# Reading a minibinder's interface with AdhR

The starting design is a 71-residue minibinder with three helices. Its first two helices and the acidic loop between them rest against the target, the bacterial HTH-type transcriptional regulator AdhR.

Target sequence: MNTFYRITDIAQRTGLSAHTLRYYERIGLMDVVARKNGHRVYSDDDVRWLEFVLRLRSTGMSIARMLRYAELRRLGETLESVHGRREMLIEHARHVCEEMAALSGHLSVLNDKIERYTDIESRLNHEKDAQNDHPKLNPTRHS

Starting binder: NDISKEDEKLIDKFLKLLGENFGDSEDDEEADKVMFEFIEKYLKEPGSNDDELLKDFLEKLIKLKEKRKKQ

Folding the sequences together gives this model.
């Protein structure tokens, strides 16, 4: 199936500006995009590659490392290319795992604070309800 | 040729702002040239003359925007 996309279609679907897409081509992150009647036309392969790039970027891969990956990709299915790309993905996956562990720790601290403020808010609401509904005697709450 | 993560985020933000201010068109060689030259000069000597580069960049963008309003 030979579907062609214009740069404005790609910009809309990815949330990237057309200027970003042309910059990616300029620096070699995208291969030189085909032209039809003077306008860029993106193939399905171009879209799949760009979506992959965006996934790696969103998980913290630098542009410099993506450029190295793109260089290897252009070598095709040689041992050098496949090995190099595989090793880069293994290392990136390790970094993602490390960040997930760190975020999990931060989330635990947040959850502890949320629990504490939930308890405080419940106590304050109970005191407010007791003040409005039952004059003068202490509401009692354990914990 | 290693770009810091802070610089990458800044470049991404500028490229996005260019789209917001000049629109997403099939081609915008004039705006791209202004932006890409700024990025390339910035990356050559990070931290050197940043204020002058930014001022020159902004002046060129304002000029380009004014030119398009007259068209």
């Amino acid at each position: 199936m030979n579907t062609f996309y214009r740069i404005t279609d790609i910009a809309q679907r990815t949330g990237l500006s057309a200027h970003t897409l042309r910059y990616y081509e300029r620096i070699g992150l995208m291969d030189v995009v085909a032209r039809k009647n003077g306008h860029r036309v993106y193939s399905d392969d171009d879209v799949r590659w760009l979506e992959f790039v965006l996934r790696l970027r969103s998980t913290g891969m630098s542009i410099a490392r993506m450029l190295r990956y793109a260089e290897l990709r252009r070598l095709g299915e040689t041992l050098e290319s496949v090995h190099g790309r595989r090793e880069m993905l293994i290392e990136h996956a390790r970094h993602v795992c490390e960040e997930m562990a760190a975020l999990s720790g931060h989330l635990s601290v947040l959850n502890d604070k949320i629990e504490r403020y939930t308890d405080i808010e419940s106590r304050l609401n109970h005191e407010k309800d007791a003040q409005n509904d039952h004059p003068k005697l202490n509401p009692t709450r354990h914990s | 040729n290693d770009i810091s993560k802070e610089d990458e985020k800044l470049i991404d933000k500028f490229l996005k702002l260019l789209g917001e201010n000049f629109g997403d068109s099939e081609d915008d060689e004039e705006a791209d040239k202004v932006m890409f030259e700024f990025i390339e000069k910035y990356l050559k000597e990070p931290g050197s003359n940043d204020d002058e580069l930014l001022k020159d960049f902004l002046e060129k963008l304002i000029k380009l925007k004014e030119k398009r309003k007259k068209q």

Nothing here is measured: all structures and outcomes are computed predictions.

Binder Leu15, Leu18, Phe36 and Ile39 cover a patch around target His19 and Tyr23. Around it, the binder's acidic side chains pair with target Arg6, Arg22, Arg26 and Arg57. Each round mutates the parent sequence, meaning the best design so far, and is judged against it.

## The loop and its approach

Round 1 changes Glu26 to Trp. This loop glutamate forms a salt bridge with target Arg6 and lies against target His39. True or false: the mutation would favor binding.

Prediction: False; it would disfavor binding. The variant cannot be placed reliably on the target. A bulky, neutral ring probably makes a poor substitute for a negative charge beside arginine.

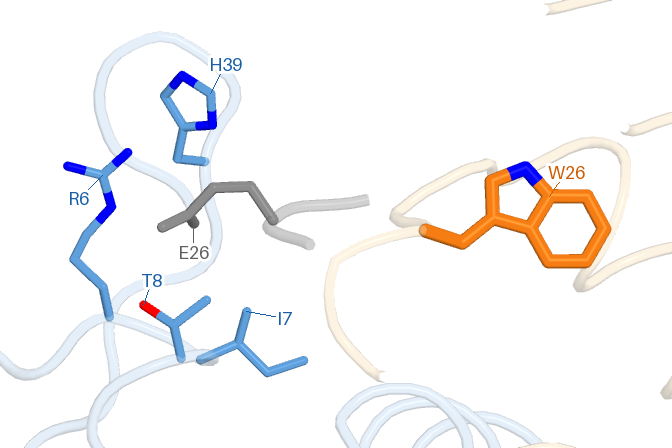
Glu26 to Trp, overlaid on the parent pose, with the old side chain gray, the new one orange, and target Arg6, Ile7, Thr8 and His39 blue. Dashes in these pictures mark polar contacts in a single prediction; the text follows the consensus of the predictions, so the two can differ.

Round 2 changes Leu18 to Ala in the first helix, where the leucine rests on target His19. Is it true that binding would be unaffected?

Prediction: No, binding would drop. No dependable bound arrangement emerges, perhaps because alanine is too short to cover the histidine ring.

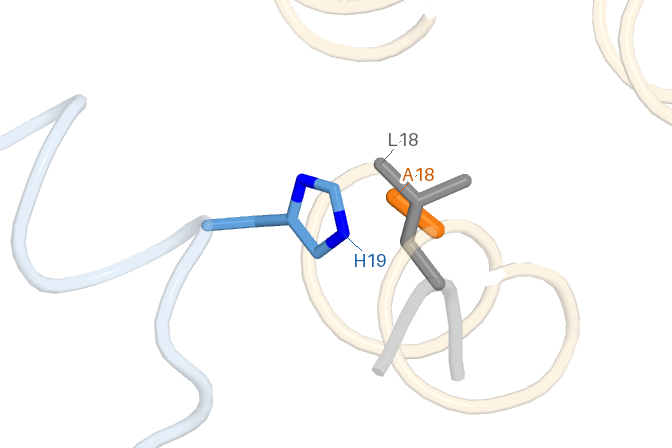
Leu18 to Ala beside target His19.

Round 3 changes Asp27 to Glu, at a loop position that only grazes target Arg22 and Arg40. Is binding enhanced?

Prediction: Yes, enhanced, and Glu27 joins the parent sequence. It forms a salt bridge with target Arg40, plausibly because the extra methylene carries the same charge farther.

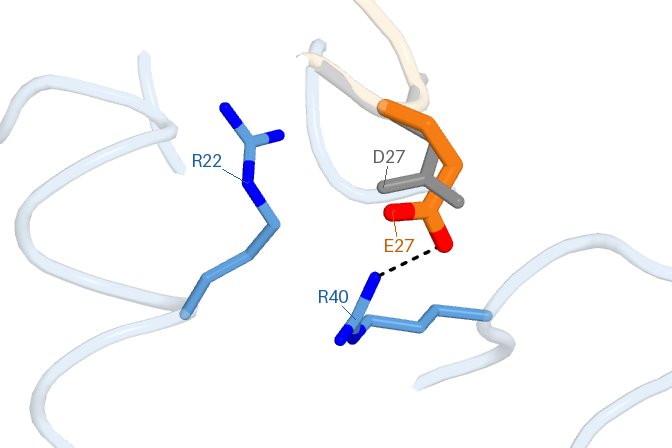
Asp27 to Glu with target Arg22 and Arg40.

## The tyrosine patch and positions off the interface

Round 4 changes Ile39 to Val in the second helix, where the isoleucine leans on target Tyr23. True or false: this would favor binding.

Prediction: True, and Val39 is kept. Valine still touches target Tyr23, and binder Ile11 now reaches that ring too, although binder Glu26 loses a backbone hydrogen bond to target Arg22. The smaller side chain may let the helices settle better around the tyrosine.

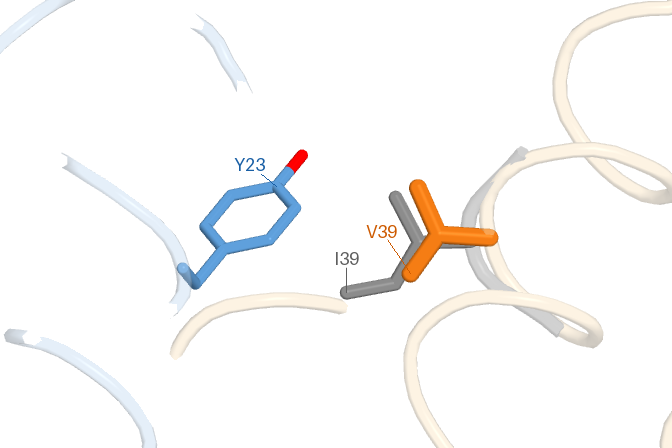
Ile39 to Val beside target Tyr23.

Round 5 changes Leu15 to His and Val39 to Ala. Both original residues touch target Tyr23; the leucine also contacts target His19 and Thr20 and makes a backbone hydrogen bond with target Ser17. Would binding be unaffected?

Prediction: No, binding would drop sharply, with no credible placement. A more polar ring and a shortened side chain probably strip hydrophobic cover from the patch, though their shares cannot be separated.

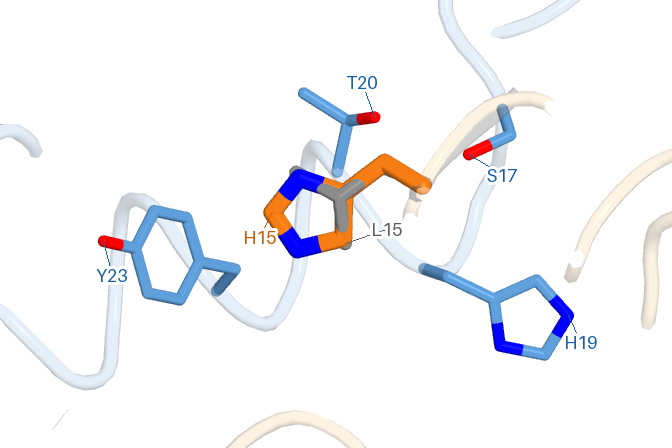
Leu15 to His among target Ser17, His19, Thr20 and Tyr23.

Round 6 changes Asp51 to Glu in the third helix, where the aspartate has no lasting contact with the target. Is binding enhanced?

Prediction: No, essentially unaltered. Glutamate finds no partner on the target either, and the parent sequence keeps Asp51.

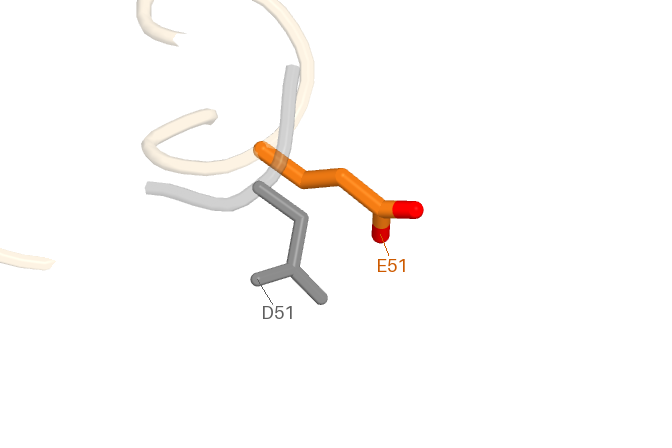
Asp51 to Glu, with no target residue near enough to show.

Round 7 changes Met35 to Leu in the second helix. The methionine makes no consistent target contact. True or false: this would favor binding.

Prediction: False; it would disfavor binding. Leucine also stays off the target, but other contacts change. Binder Glu29 takes over target Arg40 from binder Glu27, while binder Val39 leaves target Tyr23 and binder Asp32 loses its packing against target Arg22. The effect looks indirect and may depend on the surrounding sequence.

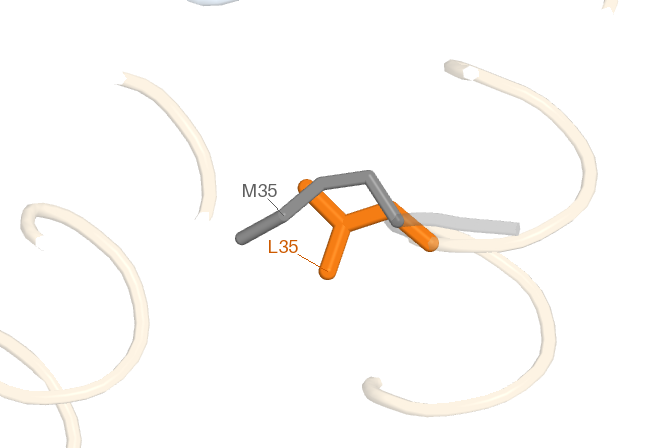
Met35 to Leu, with no target residue near enough to show.

## The acidic loop and the second helix

Round 8 changes Asp24 to Ile and Phe36 to Met. The aspartate touches target Ala11, Ser17 and Ala18, hydrogen bonding to the backbone of the last. The phenylalanine lies across target Arg22, Tyr23 and Arg26. Is it true that binding would be unaffected?

Prediction: No, binding would fall steeply, and the binder's position becomes uncertain. Isoleucine's side chain cannot accept a hydrogen bond, a likely cost, although neither mutation is tested alone.

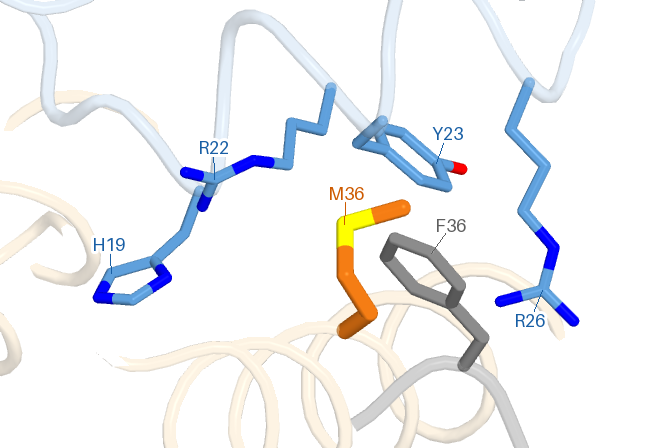
Phe36 to Met with target His19, Arg22, Tyr23 and Arg26.

Round 9 changes Glu26 to Gln and Asp32 to Gly. The glutamate pairs with target Arg6; the aspartate pairs with target Arg22 and hydrogen bonds to target His19. Is binding enhanced?

Prediction: No, greatly diminished. No convincing complex forms. Removing both charges probably weakens the attraction to the arginines, and glycine may also loosen the second helix.

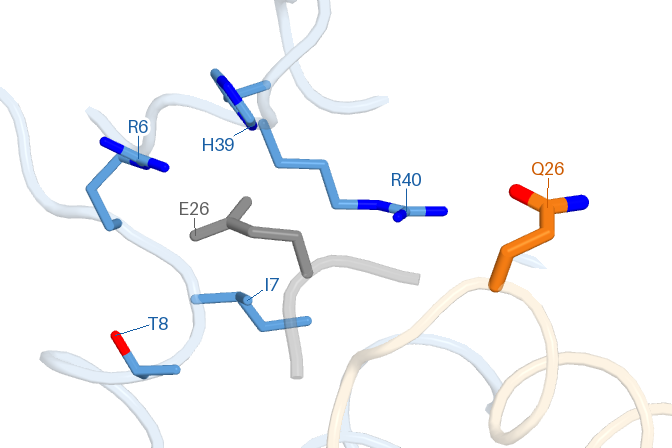
Glu26 to Gln, overlaid on the parent pose, near target Arg6, His39 and Arg40.

Round 10 changes Asp7 to Leu in the first helix and Glu29 to Asp in the loop. Neither original residue holds a stable target contact. True or false: the pair would favor binding.

Prediction: True, and both are carried forward. Binder Asp29 now rests on target His19, while Leu7 stays off the target. Binder Glu26 gains packing and a hydrogen bond with target Thr8, and binder Glu27 trades its bridge to target Arg40 for a backbone hydrogen bond with target Arg22. The loop may sit better, but neither mutation can take sole credit.

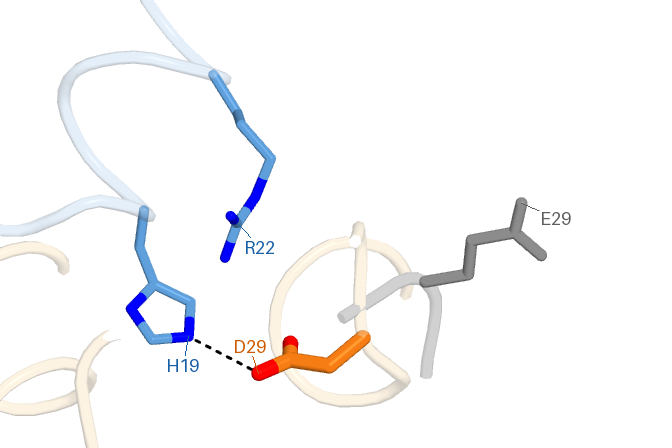
Glu29 to Asp near target His19 and Arg22.

## Along the two contacting helices

Round 11 changes Gly19 to Ala in the first helix and Ala31 to Leu in the second. Both positions brush target His19, and the glycine also skims target Ser17. Would binding be unaffected?

Prediction: No, binding would drop. Both new side chains remain marginal to the interface. Binder Leu15 loses its backbone hydrogen bond to target Ser17, and binder Glu26 rearranges its contacts, but these shifts do not clearly explain the result.

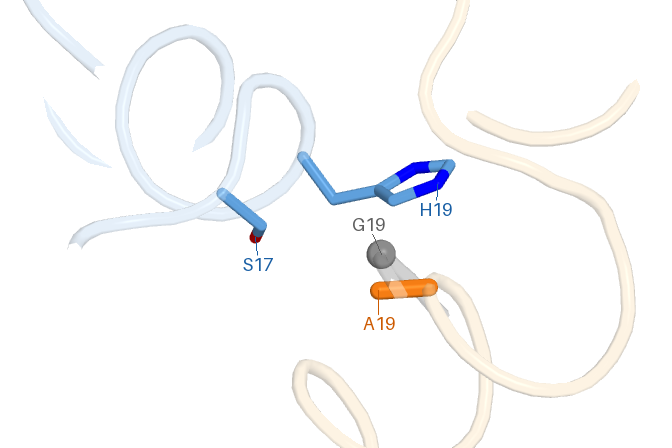
Gly19 to Ala near target Ser17 and His19.

Round 12 changes Ile11 to Leu and Leu15 to Phe. Both original residues meet target Tyr23, and the leucine also covers target His19 and Thr20. Is binding enhanced?

Prediction: No, greatly diminished. Binder Phe15 keeps that position's contacts, but Leu11 leaves the target and binder Glu8 loses its salt bridge with target Arg57. The altered shapes may nudge the first helix out of its fit.

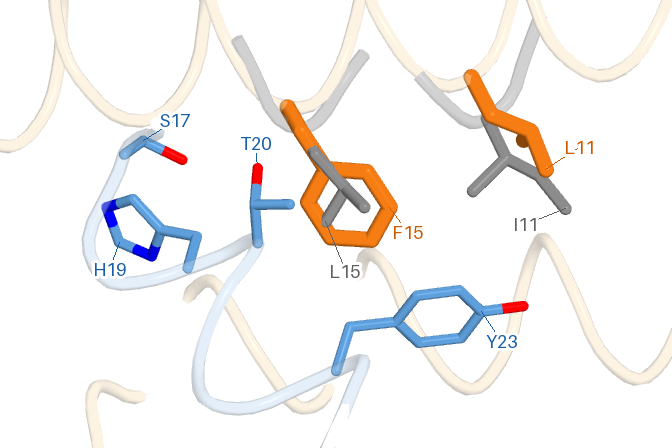
Leu15 to Phe and Ile11 to Leu with target Ser17, His19, Thr20 and Tyr23.

Round 13 changes Lys5 to Phe and Glu8 to Val. The lysine has no regular target partner, whereas the glutamate pairs with target Arg57 and hydrogen bonds to the backbone of target Ile63 and Ala64. True or false: this would favor binding.

Prediction: False; it would strongly disfavor binding. The binder shifts, placing its Phe5 against target Tyr24, Leu29, Arg57, Ile63 and Met66, and its Val8 against target Thr20 and Tyr23. Binder Asp12 also loses its bridge to target Arg57. The new hydrophobic contacts apparently cannot repay the lost polar ones.

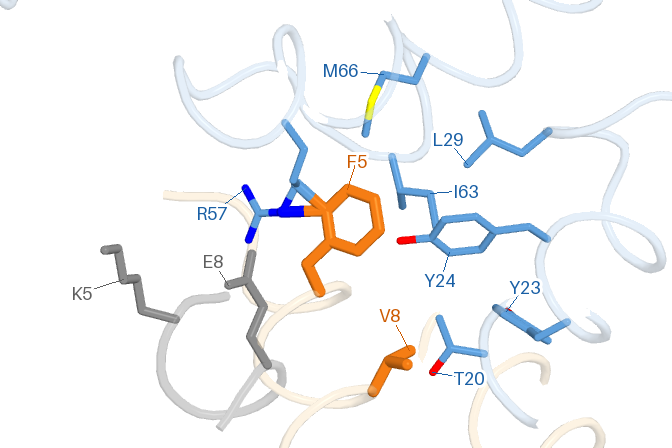
Glu8 to Val and Lys5 to Phe, with the parent overlaid on the new pose, near target Thr20, Tyr23, Tyr24, Arg57 and Ile63.

Round 14 changes Asp32 to Tyr. The aspartate lies against target Arg22 and forms a salt bridge with it. Is it true that binding would be unaffected?

Prediction: No, binding would drop sharply, leaving no trustworthy pose. As with the earlier glycine-containing variant, loss of the charge is a likely cause; tyrosine may also crowd the site.

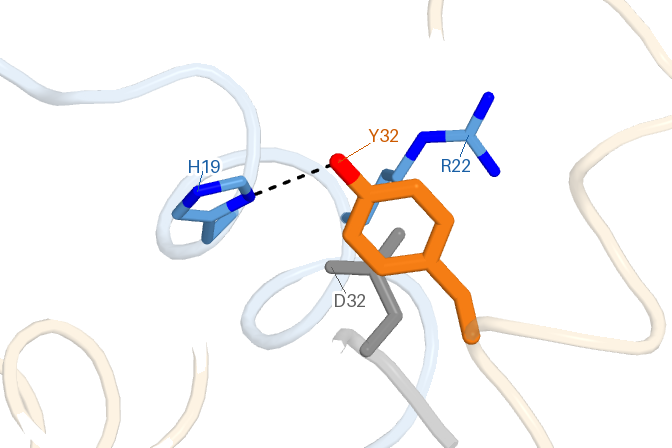
Asp32 to Tyr beside target His19 and Arg22.

Round 15 combines Gly19 to Ala with Met35 to Leu. The glycine grazes target Ser17 and His19, and the methionine has no persistent target contact. Is binding enhanced?

Prediction: Yes, enhanced, and both enter the parent sequence. Neither gains contacts itself. Binder Lys5 now touches target Ser62, while binder Leu15 loses its hydrogen bond to target Ser17 and binder Asp32 its packing on target Arg22. These changes do not explain the gain, though alanine may steady the helix. Each mutation appeared in a poorer variant earlier, so context seems to matter.

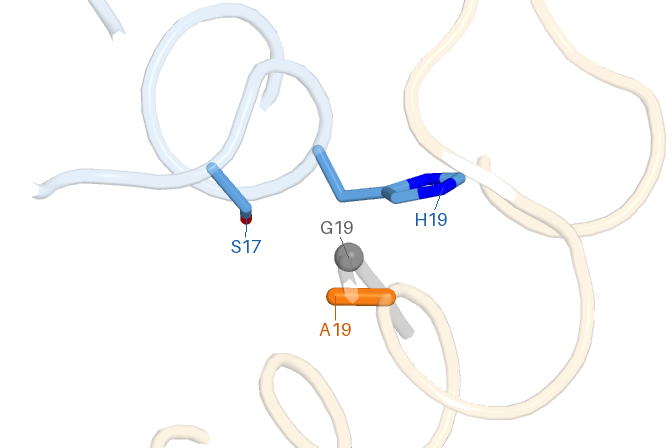
Gly19 to Ala beside target Ser17 and His19.

## The arginines at the rim

Round 16 changes Glu26 to Asp and Phe36 to Met. The glutamate pairs with target Arg6 and touches target Ile7 and Thr8; the phenylalanine rests on target Tyr23 and Arg26. True or false: the pair would favor binding.

Prediction: False; binding would be about the same, and neither is kept. Aspartate retains the salt bridge, while methionine keeps the ring's partners and adds target Ile27. Each seems to preserve the chemistry its site needs.

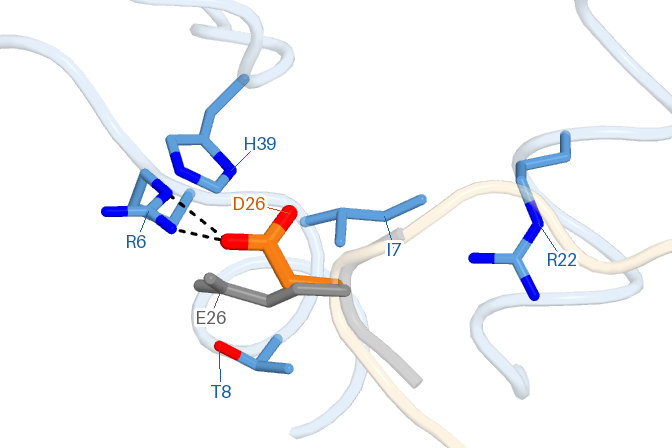
Glu26 to Asp with target Arg6, Ile7, Thr8, Arg22 and His39.

Round 17 changes Glu26 to Asp alone, starting from the same contacts with target Arg6, Ile7 and Thr8. Would binding be unaffected?

Prediction: Yes, essentially unaffected, so Glu26 stays. Aspartate pairs with target Arg6, touches target Ile7 and hydrogen bonds to target His39. Charge appears to matter more than length here.

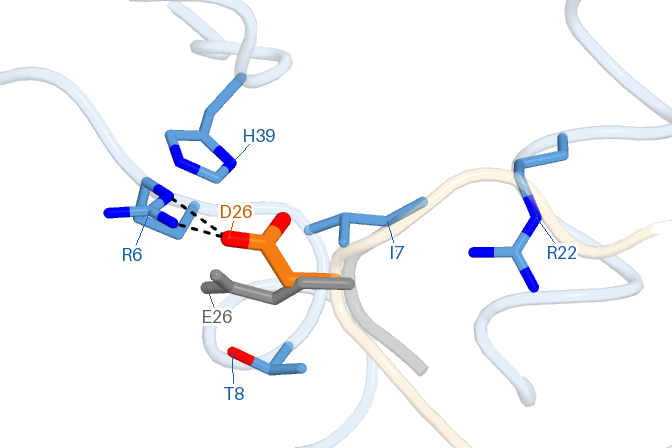
Glu26 to Asp near target Arg6, Ile7 and His39.

Round 18 changes Glu8 to Leu. This first-helix glutamate pairs with target Arg57, lies against target Ile63 and hydrogen bonds to that residue's backbone. Is binding enhanced?

Prediction: No, greatly diminished. Leucine still touches target Ile63 but makes neither polar interaction, and binder Lys5 leaves target Ser62. Together with the valine-containing variant, this suggests that the site needs the carboxylate.

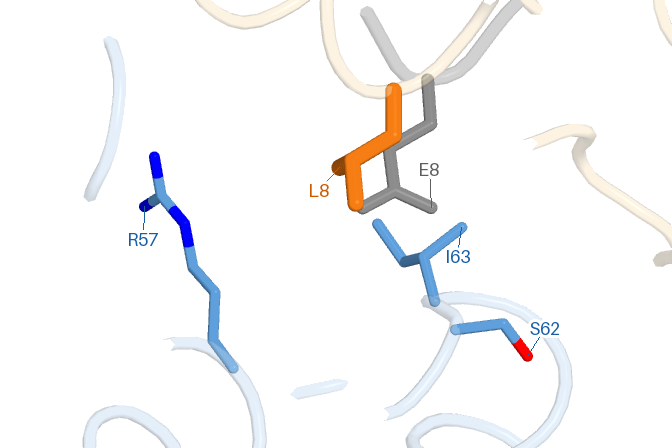
Glu8 to Leu with target Arg57, Ser62 and Ile63.

## The whole interface

The best design comes from round 15 and is predicted to bind far better than the start. It carries Asp7 to Leu, Gly19 to Ala, Asp27 to Glu, Glu29 to Asp, Met35 to Leu and Ile39 to Val.

Final binder: NDISKELEKLIDKFLKLLAENFGDSEEDDEADKVLFEFVEKYLKEPGSNDDELLKDFLEKLIKLKEKRKKQ

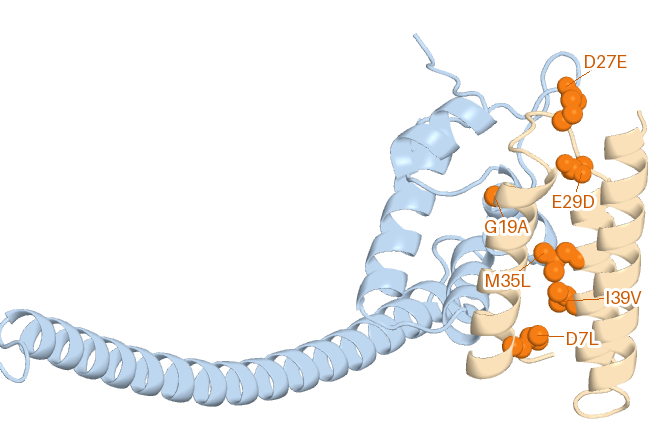
The final complex, with the target pale blue, the binder pale orange, and side chains that differ from the start as orange spheres.

The predictions favor a hydrophobic center ringed by acids. At the center, binder Ile11, Leu15, Leu18 and Phe36 cover the patch around target His19 and Tyr23. Leucine is favored at binder positions 15 and 18, while methionine appears tolerable at 36.

At the rim, binder Glu8 and Asp12 pair with target Arg57. Binder Glu26, Asp28, Asp32 and Glu40 meet target Arg6, Arg40, Arg22 and Arg26, respectively, and binder Asp24 hydrogen bonds to the target's backbone. Single mutations support an acid most directly at binder positions 8, 26 and 32, with either length serving at 26.

The predicted gains come mostly from modest changes beside these contacts, and they can depend on the rest of the sequence. The predictions favor keeping the acids paired and the central leucines intact, and they argue against trading a salt bridge for hydrophobic bulk.